The target was protein Msp_0403 from Methanosphaera.

Target sequence: MQCGLLTEKEGNLLLKIARDNIRCYLENKDYQIPEDIPSIFREKLGVFVTLNINNNLRGCIGYPEPYKPLIDAVLDVSIAAAVNDPRFMPLTLDEFQNITIEISVLTKPTKVIVKDYNEYLDKLEVGVDGLIIESDYNRGLLLPQVPIEQNWDIEEFLENLCYKAGLASDAWMSATTDIFKFQAQIFQE

Starting binder sequence: DEKEFEEEFFKELKKEYLKALKENKGKDRYRFSFKVEGKEFIARVINGAIDIWEKDSSDFIGGIK

Predicted starting complex, target first:
Amino acid sequence: MQCGLLTEKEGNLLLKIARDNIRCYLENKDYQIPEDIPSIFREKLGVFVTLNINNNLRGCIGYPEPYKPLIDAVLDVSIAAAVNDPRFMPLTLDEFQNITIEISVLTKPTKVIVKDYNEYLDKLEVGVDGLIIESDYNRGLLLPQVPIEQNWDIEEFLENLCYKAGLASDAWMSATTDIFKFQAQIFQE
Amino acid sequence: DEKEFEEEFFKELKKEYLKALKENKGKDRYRFSFKVEGKEFIARVINGAIDIWEKDSSDFIGGIK
């Protein structure tokens, strides 16, 4: 089942909201969202906000699970990407002038049900599906663009998903392992 | 108090990440954990990317790409 999809206009509005929210935060000003936001923004969806400077990562925070309304998640993670990513110093106003913002809106993950692990090879599509693997307390997530960027086939995608979760490379073959798929809709400035 | 929780979450994340980074100097893959208000979170670092999962719940998943 697919959660709602955003239009290009709605995606551009999210980008503007994220940018204005970050700017207000860095300037110590209150930010208020526009009054007439699309109803889809009140749906619970996963989201990542990525900040780049000159095509280099400057911060990226996300809530991949849909635990709060999209608008609330974007407000939280846009600030967090700017000032709470522990890999970077907090974003300065000077740096802010040079950022570009990317927002990835994730559909709700659905469990991939298979009778035999070979069915994954036909049920999953590189470049379309993001994946989550879960085995006991070990979890891993890879976004749909990752195998394209890495030039992986589906088996390499699954092996690296296992690696990401701290599992053996063949854990995706086990009947006790759960795999979920989702899609990402990407908006960039 | 959701805002107070988020502030403590990122404070603990940063503290434990910096400690783990020092302890795992030269490694491209490691993990650490931290607690906020009785909830435990597990973070995995892989080539600088950080994935965060709540140990005993499937509802909160934070990620640093």
């Amino acid at each position: 089942m697919q959660c709602g999809l955003l239009t290009e206009k709605e995606g551009n509005l999210l980008l503007k909201i994220a940018r204005d929210n970050i700017r207000c935060y860095l300037e110590n000003k209150d930010y208020q969202i526009p009054e007439d936001i699309p109803s889809i923004f009140r749906e619970k969806l996963g989201v990542f906000v990525t900040l780049n400077i000159n095509n280099n990562l400057r911060g990226c925070i996300g809530y991949p699970e849909p635990y709060k309304p999209l608008i609330d998640a974007v407000l939280d993670v846009s600030i967090a990407a700017a000032v709470n990513d522990p890999r970077f110093m907090p974003l300065t106003l000077d740096e802010f002038q040079n950022i570009t913002i990317e927002i990835s809106v994730l559909t709700k993950p659905t469990k991939v049900i298979v009778k035999d692990y070979n069915e994954y090879l036909d049920k999953l599509e590189v470049g379309v599906d993001g994946l989550i693997i879960e085995s006991d307390y070990n979890r891993g997530l890879l976004l749909p663009q990752v195998p394209i960027e890495q030039n992986w086939d589906i088996e390499e995608f699954l092996e690296n998903l296992c690696y990401k979760a701290g599992l053996a490379s063949d854990a995706w073959m086990s009947a006790t392992t759960d795999i979920f798929k989702f899609q990402a809709q990407i908006f960039q400035e | 108090d959701e805002k107070e929780f988020e502030e403590e979450f990122f404070k603990e994340l940063k503290k434990e990440y910096l400690k783990a980074l020092k302890e795992n100097k030269g490694k491209d893959r490691y993990r650490f954990s931290f607690k906020v208000e009785g909830k435990e979170f597990i973070a995995r670092v892989i080539n600088g990317a950080i994935d965060i999962w709540e140990k005993d719940s499937s509802d909160f998943i934070g990620g640093i790409k």

All structures and binding outcomes described here were predicted by computation, not measured.

## Variant 1

Leu13Met ranked lower than the starting design. Leu13, in the binder's helix, had rested against target Pro86. The variant could not be placed reliably on the target, but flexible methionine may fit the proline ring less well than branched leucine.

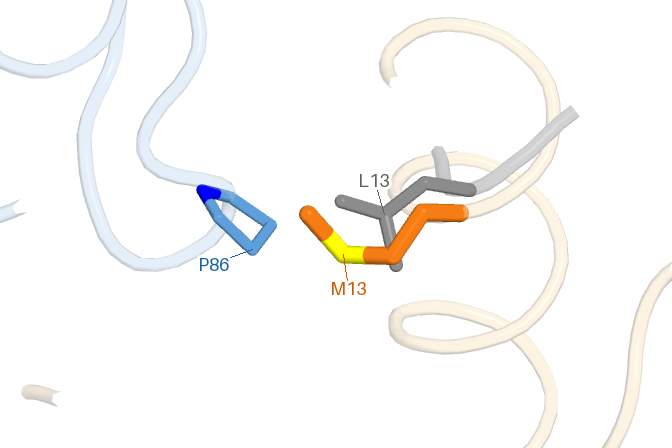
Leu13Met beside target Pro86, with the old side chain in gray, the new one in orange and target residues in blue. In every panel, a dashed line is a polar contact in that particular model; a bond that most other predictions lack is treated as absent in the text.

## Variant 2

Asp51Ala was predicted to be strongly deleterious. Asp51, in the binder's third strand, had formed a salt bridge with target Lys164. No dependable binding geometry emerged, although loss of this charge pair is a likely explanation.

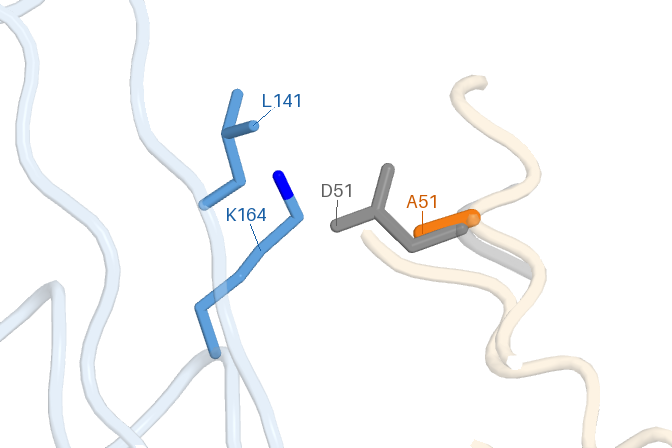
Asp51Ala, laid onto the earlier design's pose, with target Leu141 and Lys164.

## Variant 3

Asp51Glu ranked far lower than the starting design. Glutamate retained the charge that had paired with target Lys164 but added a methylene group. Its contacts were uncertain, yet the result suggested that side-chain length matters here as well as charge.

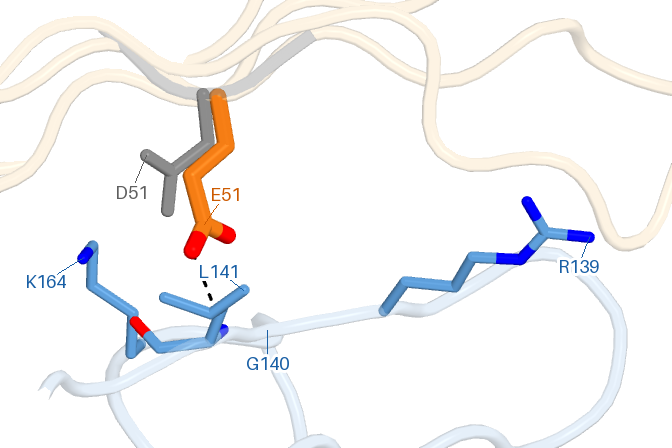
Asp51Glu with target Arg139, Gly140, Leu141 and Lys164.

## Variant 4

Ala49Pro was disfavored by the calculation. Ala49, in the binder's third strand, had only grazed target Arg87, and the variant's placement was unresolved. Proline lacks an amide hydrogen and may have distorted the strand beside binder Gly48, whose backbone hydrogen-bonded to that arginine.

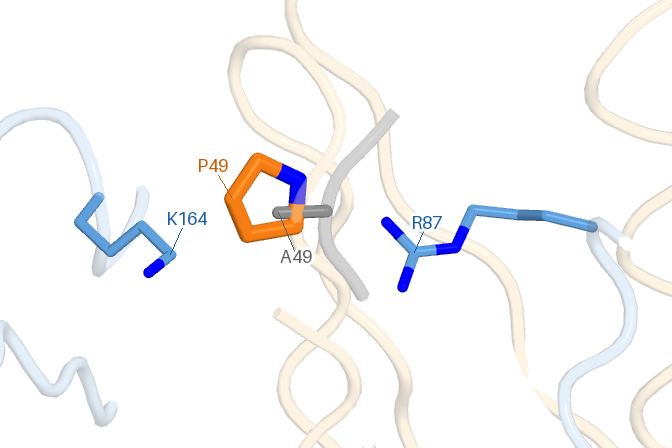
Ala49Pro with target Arg87 and Lys164.

## Variant 5

Ile50Val+Asp59Lys was predicted to weaken binding. In the binder, third-strand Ile50 had packed against target Arg87, while loop residue Asp59 had marginal contact with target Glu65. The shorter valine may have reduced packing, but no reliable complex was obtained and neither replacement was tested alone.

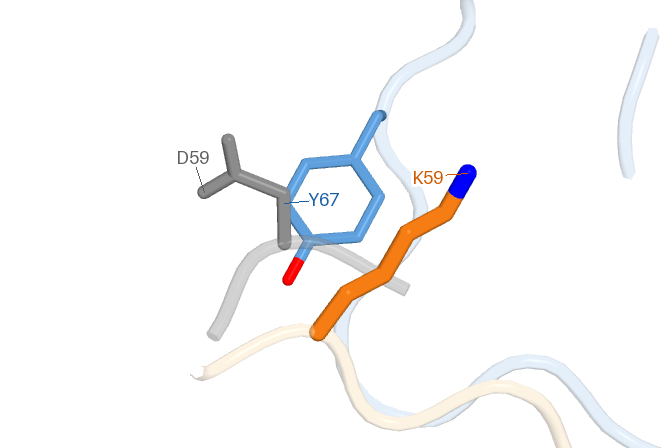
Asp59Lys with target Tyr67.

## Variant 6

Ile42Ala+Glu54Arg ranked lower, leaving the starting design as the current lead. Ile42, in the binder's second strand, had no persistent target contact, and third-strand Glu54 only brushed target Arg139. These contacts did not explain the result, and the variant's geometry was uncertain.

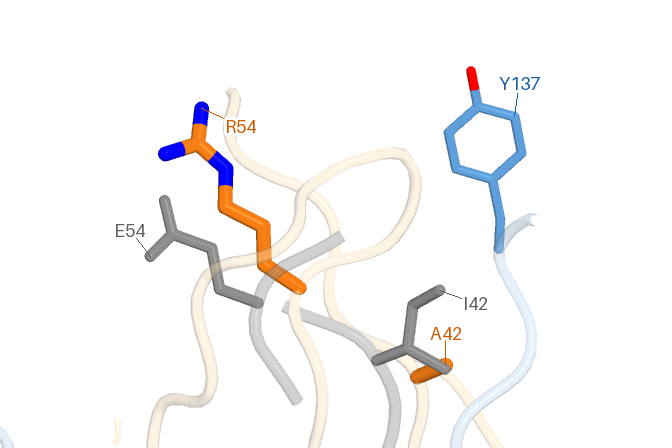
Ile42Ala+Glu54Arg with target Tyr137.

## Variant 7

Ile46Asp was predicted to be beneficial and became the current lead. Both residues at this second-strand binder position packed against target Lys164, while binder Arg29 lost its hydrogen bond to the backbone of target Tyr163. A carboxylate plausibly suited the nearby positive charge better than a hydrocarbon, although Asp46 formed no salt bridge in this model.

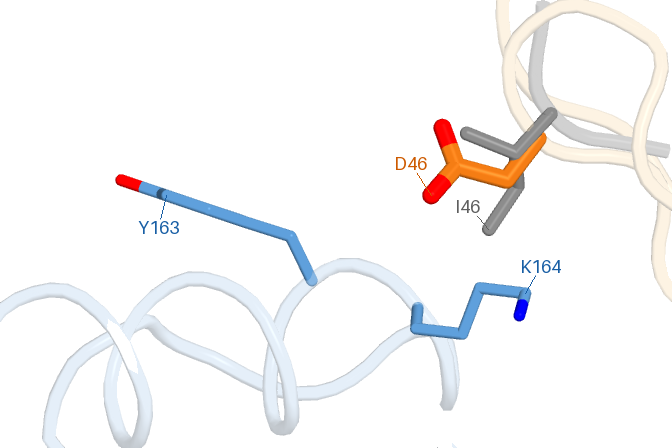
Ile46Asp with target Tyr163 and Lys164.

## Variant 8

Phe10Leu+Ile64Thr ranked far lower than the current lead. Phe10, in the binder's helix, had lain against target Ala80 and Asn84, and fourth-strand Ile64 against target Ile61 and Arg87. No trustworthy arrangement was found for the variant. Both replacements reduced nonpolar surface, so either or both could have loosened the packing.

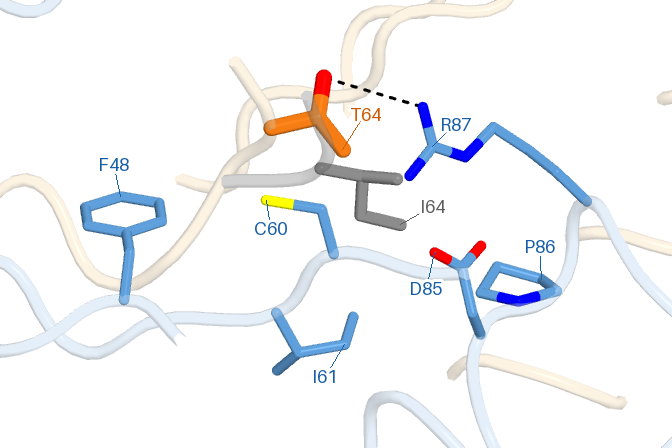
Ile64Thr with target Phe48, Cys60, Ile61, Asp85, Pro86 and Arg87.

## Variant 9

Gly62Ser was predicted to be deleterious. In the binder's fourth strand, glycine had skimmed target Gly62 and Pro64, and serine added only a glancing contact with target Ile61. Binder Asp51 and Lys65 gained packing against target Lys164 and Leu143, respectively, but binder Ile50, Lys55 and Ser57 lost their respective contacts with target Arg87, Tyr137 and Arg139. A small polar group may have unsettled the interface without filling this largely nonpolar site.

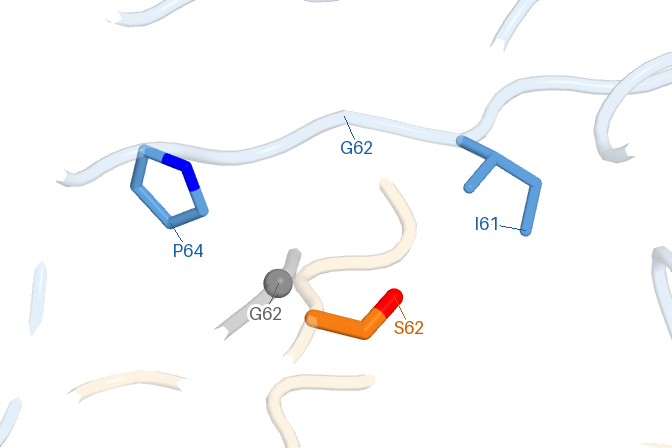
Gly62Ser with target Ile61, Gly62 and Pro64.

## Variant 10

Phe10Pro was strongly disfavored by the calculation. It removed the binder's aromatic ring from target Ala80 and Asn84 and put proline into a helix. The complex could not be modelled with confidence, but lost packing and helix distortion were both plausible causes.

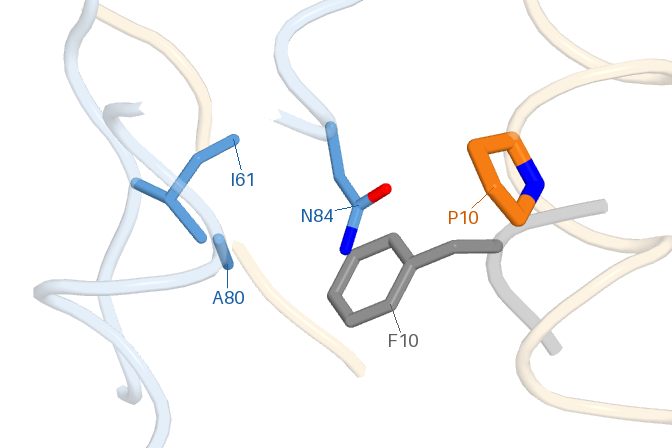
Phe10Pro with target Ile61, Ala80 and Asn84.

## Variant 11

Gly62Leu+Lys65Gly was predicted to strengthen binding greatly and joined Ile46Asp in the current lead. Binder Leu62 packed against target Ile61 and Tyr63, a hydrophobic surface that glycine had not engaged. At the binder's C terminus, Gly65 exchanged lysine's packing against target Cys60 for a hydrogen bond between their backbones, and kept the backbone bond to target Arg87.

Elsewhere, binder Arg29 gained a hydrogen bond to target Asn160, while binder Arg44 lost its contacts with target Asn138 and Ala165. Nonpolar burial and extended backbone pairing may both have contributed, but the replacements were not tested separately.

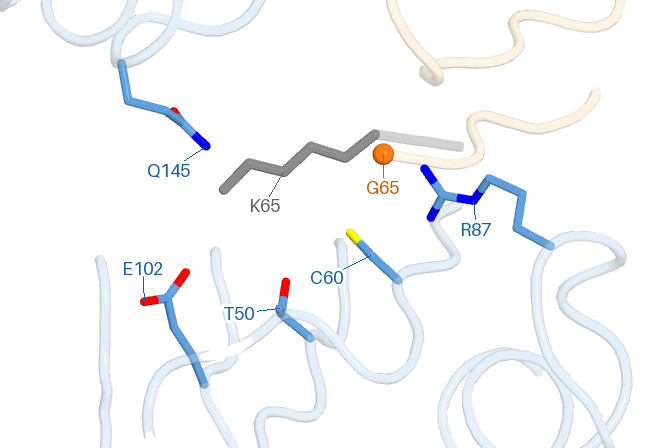
Lys65Gly with target Thr50, Cys60, Arg87, Glu102 and Gln145.

## Variant 12

Leu62Met was predicted to be neutral, and leucine was retained. Methionine still packed against target Ile61 but no longer against Tyr63, and binder Ile64 lost its packing with target Arg87. The position appeared to tolerate either of these similarly sized hydrophobic residues.

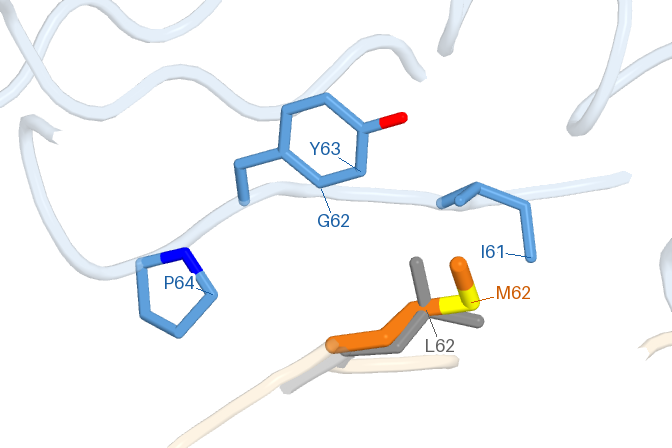
Leu62Met with target Ile61, Gly62, Tyr63 and Pro64.

## Variant 13

Asp51Trp+Gly65Leu ranked far lower than the current lead. Binder Trp51 traded the salt bridge with target Lys164 for packing against target Phe48, Pro64 and Leu141. Binder Leu65 kept the backbone hydrogen bonds and added packing against target Phe48, Cys60 and Leu143.

Binder Phe60 reached target Gly140, but binder Leu13, Arg29 and Ile50 lost contacts, and binder Asp59 approached the like-charged target Glu65. The added packing apparently could not offset these changes and the missing salt bridge.

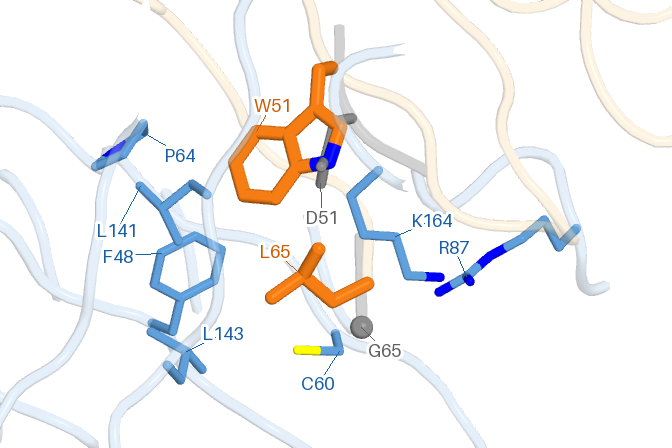
Asp51Trp+Gly65Leu with target Phe48, Cys60, Pro64, Arg87, Leu141, Leu143 and Lys164.

## Variant 14

For Asp51Pro+Phe60Leu, the calculation predicted much weaker binding. Binder Pro51 made no stable target contact, and Leu60, in a binder loop, kept phenylalanine's packing against target Pro64 and Leu141 but not Glu65. Binder Trp53 lost its packing against target Arg139 and Gly140, binder Arg29 lost its bond to target Asn160, and binder Asp59 neared target Glu65. Binder Asp46 took over the salt bridge to target Lys164, which seemingly did not compensate.

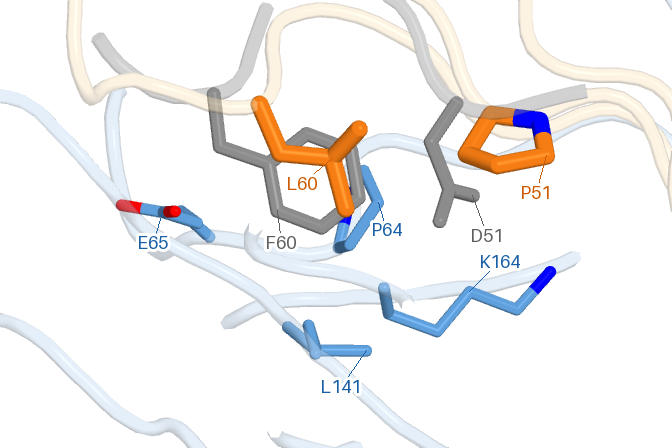
Asp51Pro+Phe60Leu with target Pro64, Glu65, Leu141 and Lys164.

## Variant 15

Ile50Tyr was predicted to be strongly deleterious. Tyrosine, like isoleucine, lay against target Arg87, but binder Ile64 lost its packing with that arginine, as did binder Asp46 with target Lys164. The bulkier ring may have displaced other parts of the interface.

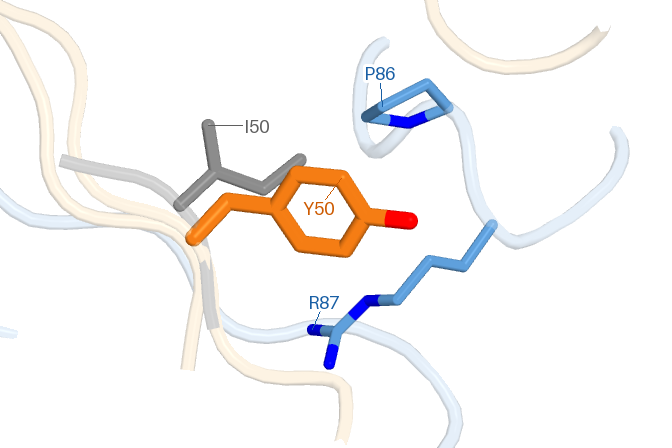
Ile50Tyr with target Pro86 and Arg87.

## Final design and target preferences

The highest-ranked design carried Ile46Asp+Gly62Leu+Lys65Gly. It ranked far higher than the starting design, and its interface was predicted with confidence.

Final binder sequence: DEKEFEEEFFKELKKEYLKALKENKGKDRYRFSFKVEGKEFIARVDNGAIDIWEKDSSDFILGIG

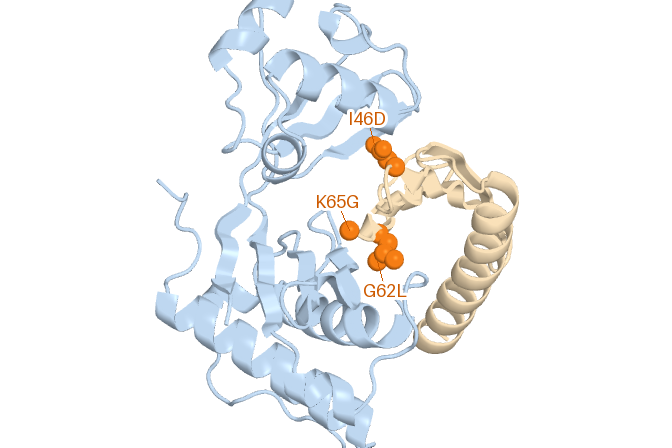
The final complex, with the target in pale blue, the binder in pale orange and side chains that differ from the start as orange spheres.

The predictions favored a binder that pairs its backbone at positions 63 and 65 with target Gly62 and Cys60. Alongside, they favored leucine or methionine at binder position 62, against target Ile61, in combination with glycine at 65. Near target Lys164, they preferred aspartate at binder positions 46 and 51, and even glutamate was a poor substitute at 51.

The modelled interface also rested on binder Phe10 against target Ala80 and Asn84, on binder Leu13, Tyr17, Ile50 and Ile64 around target Pro86 and Arg87, and on the aromatic binder residues Trp53 and Phe60 along target Arg139 to Leu141. The calculations argued against proline at binder positions 10 and 49, methionine at 13, tyrosine at 50, serine at 62 and every variant tested that replaced Asp51.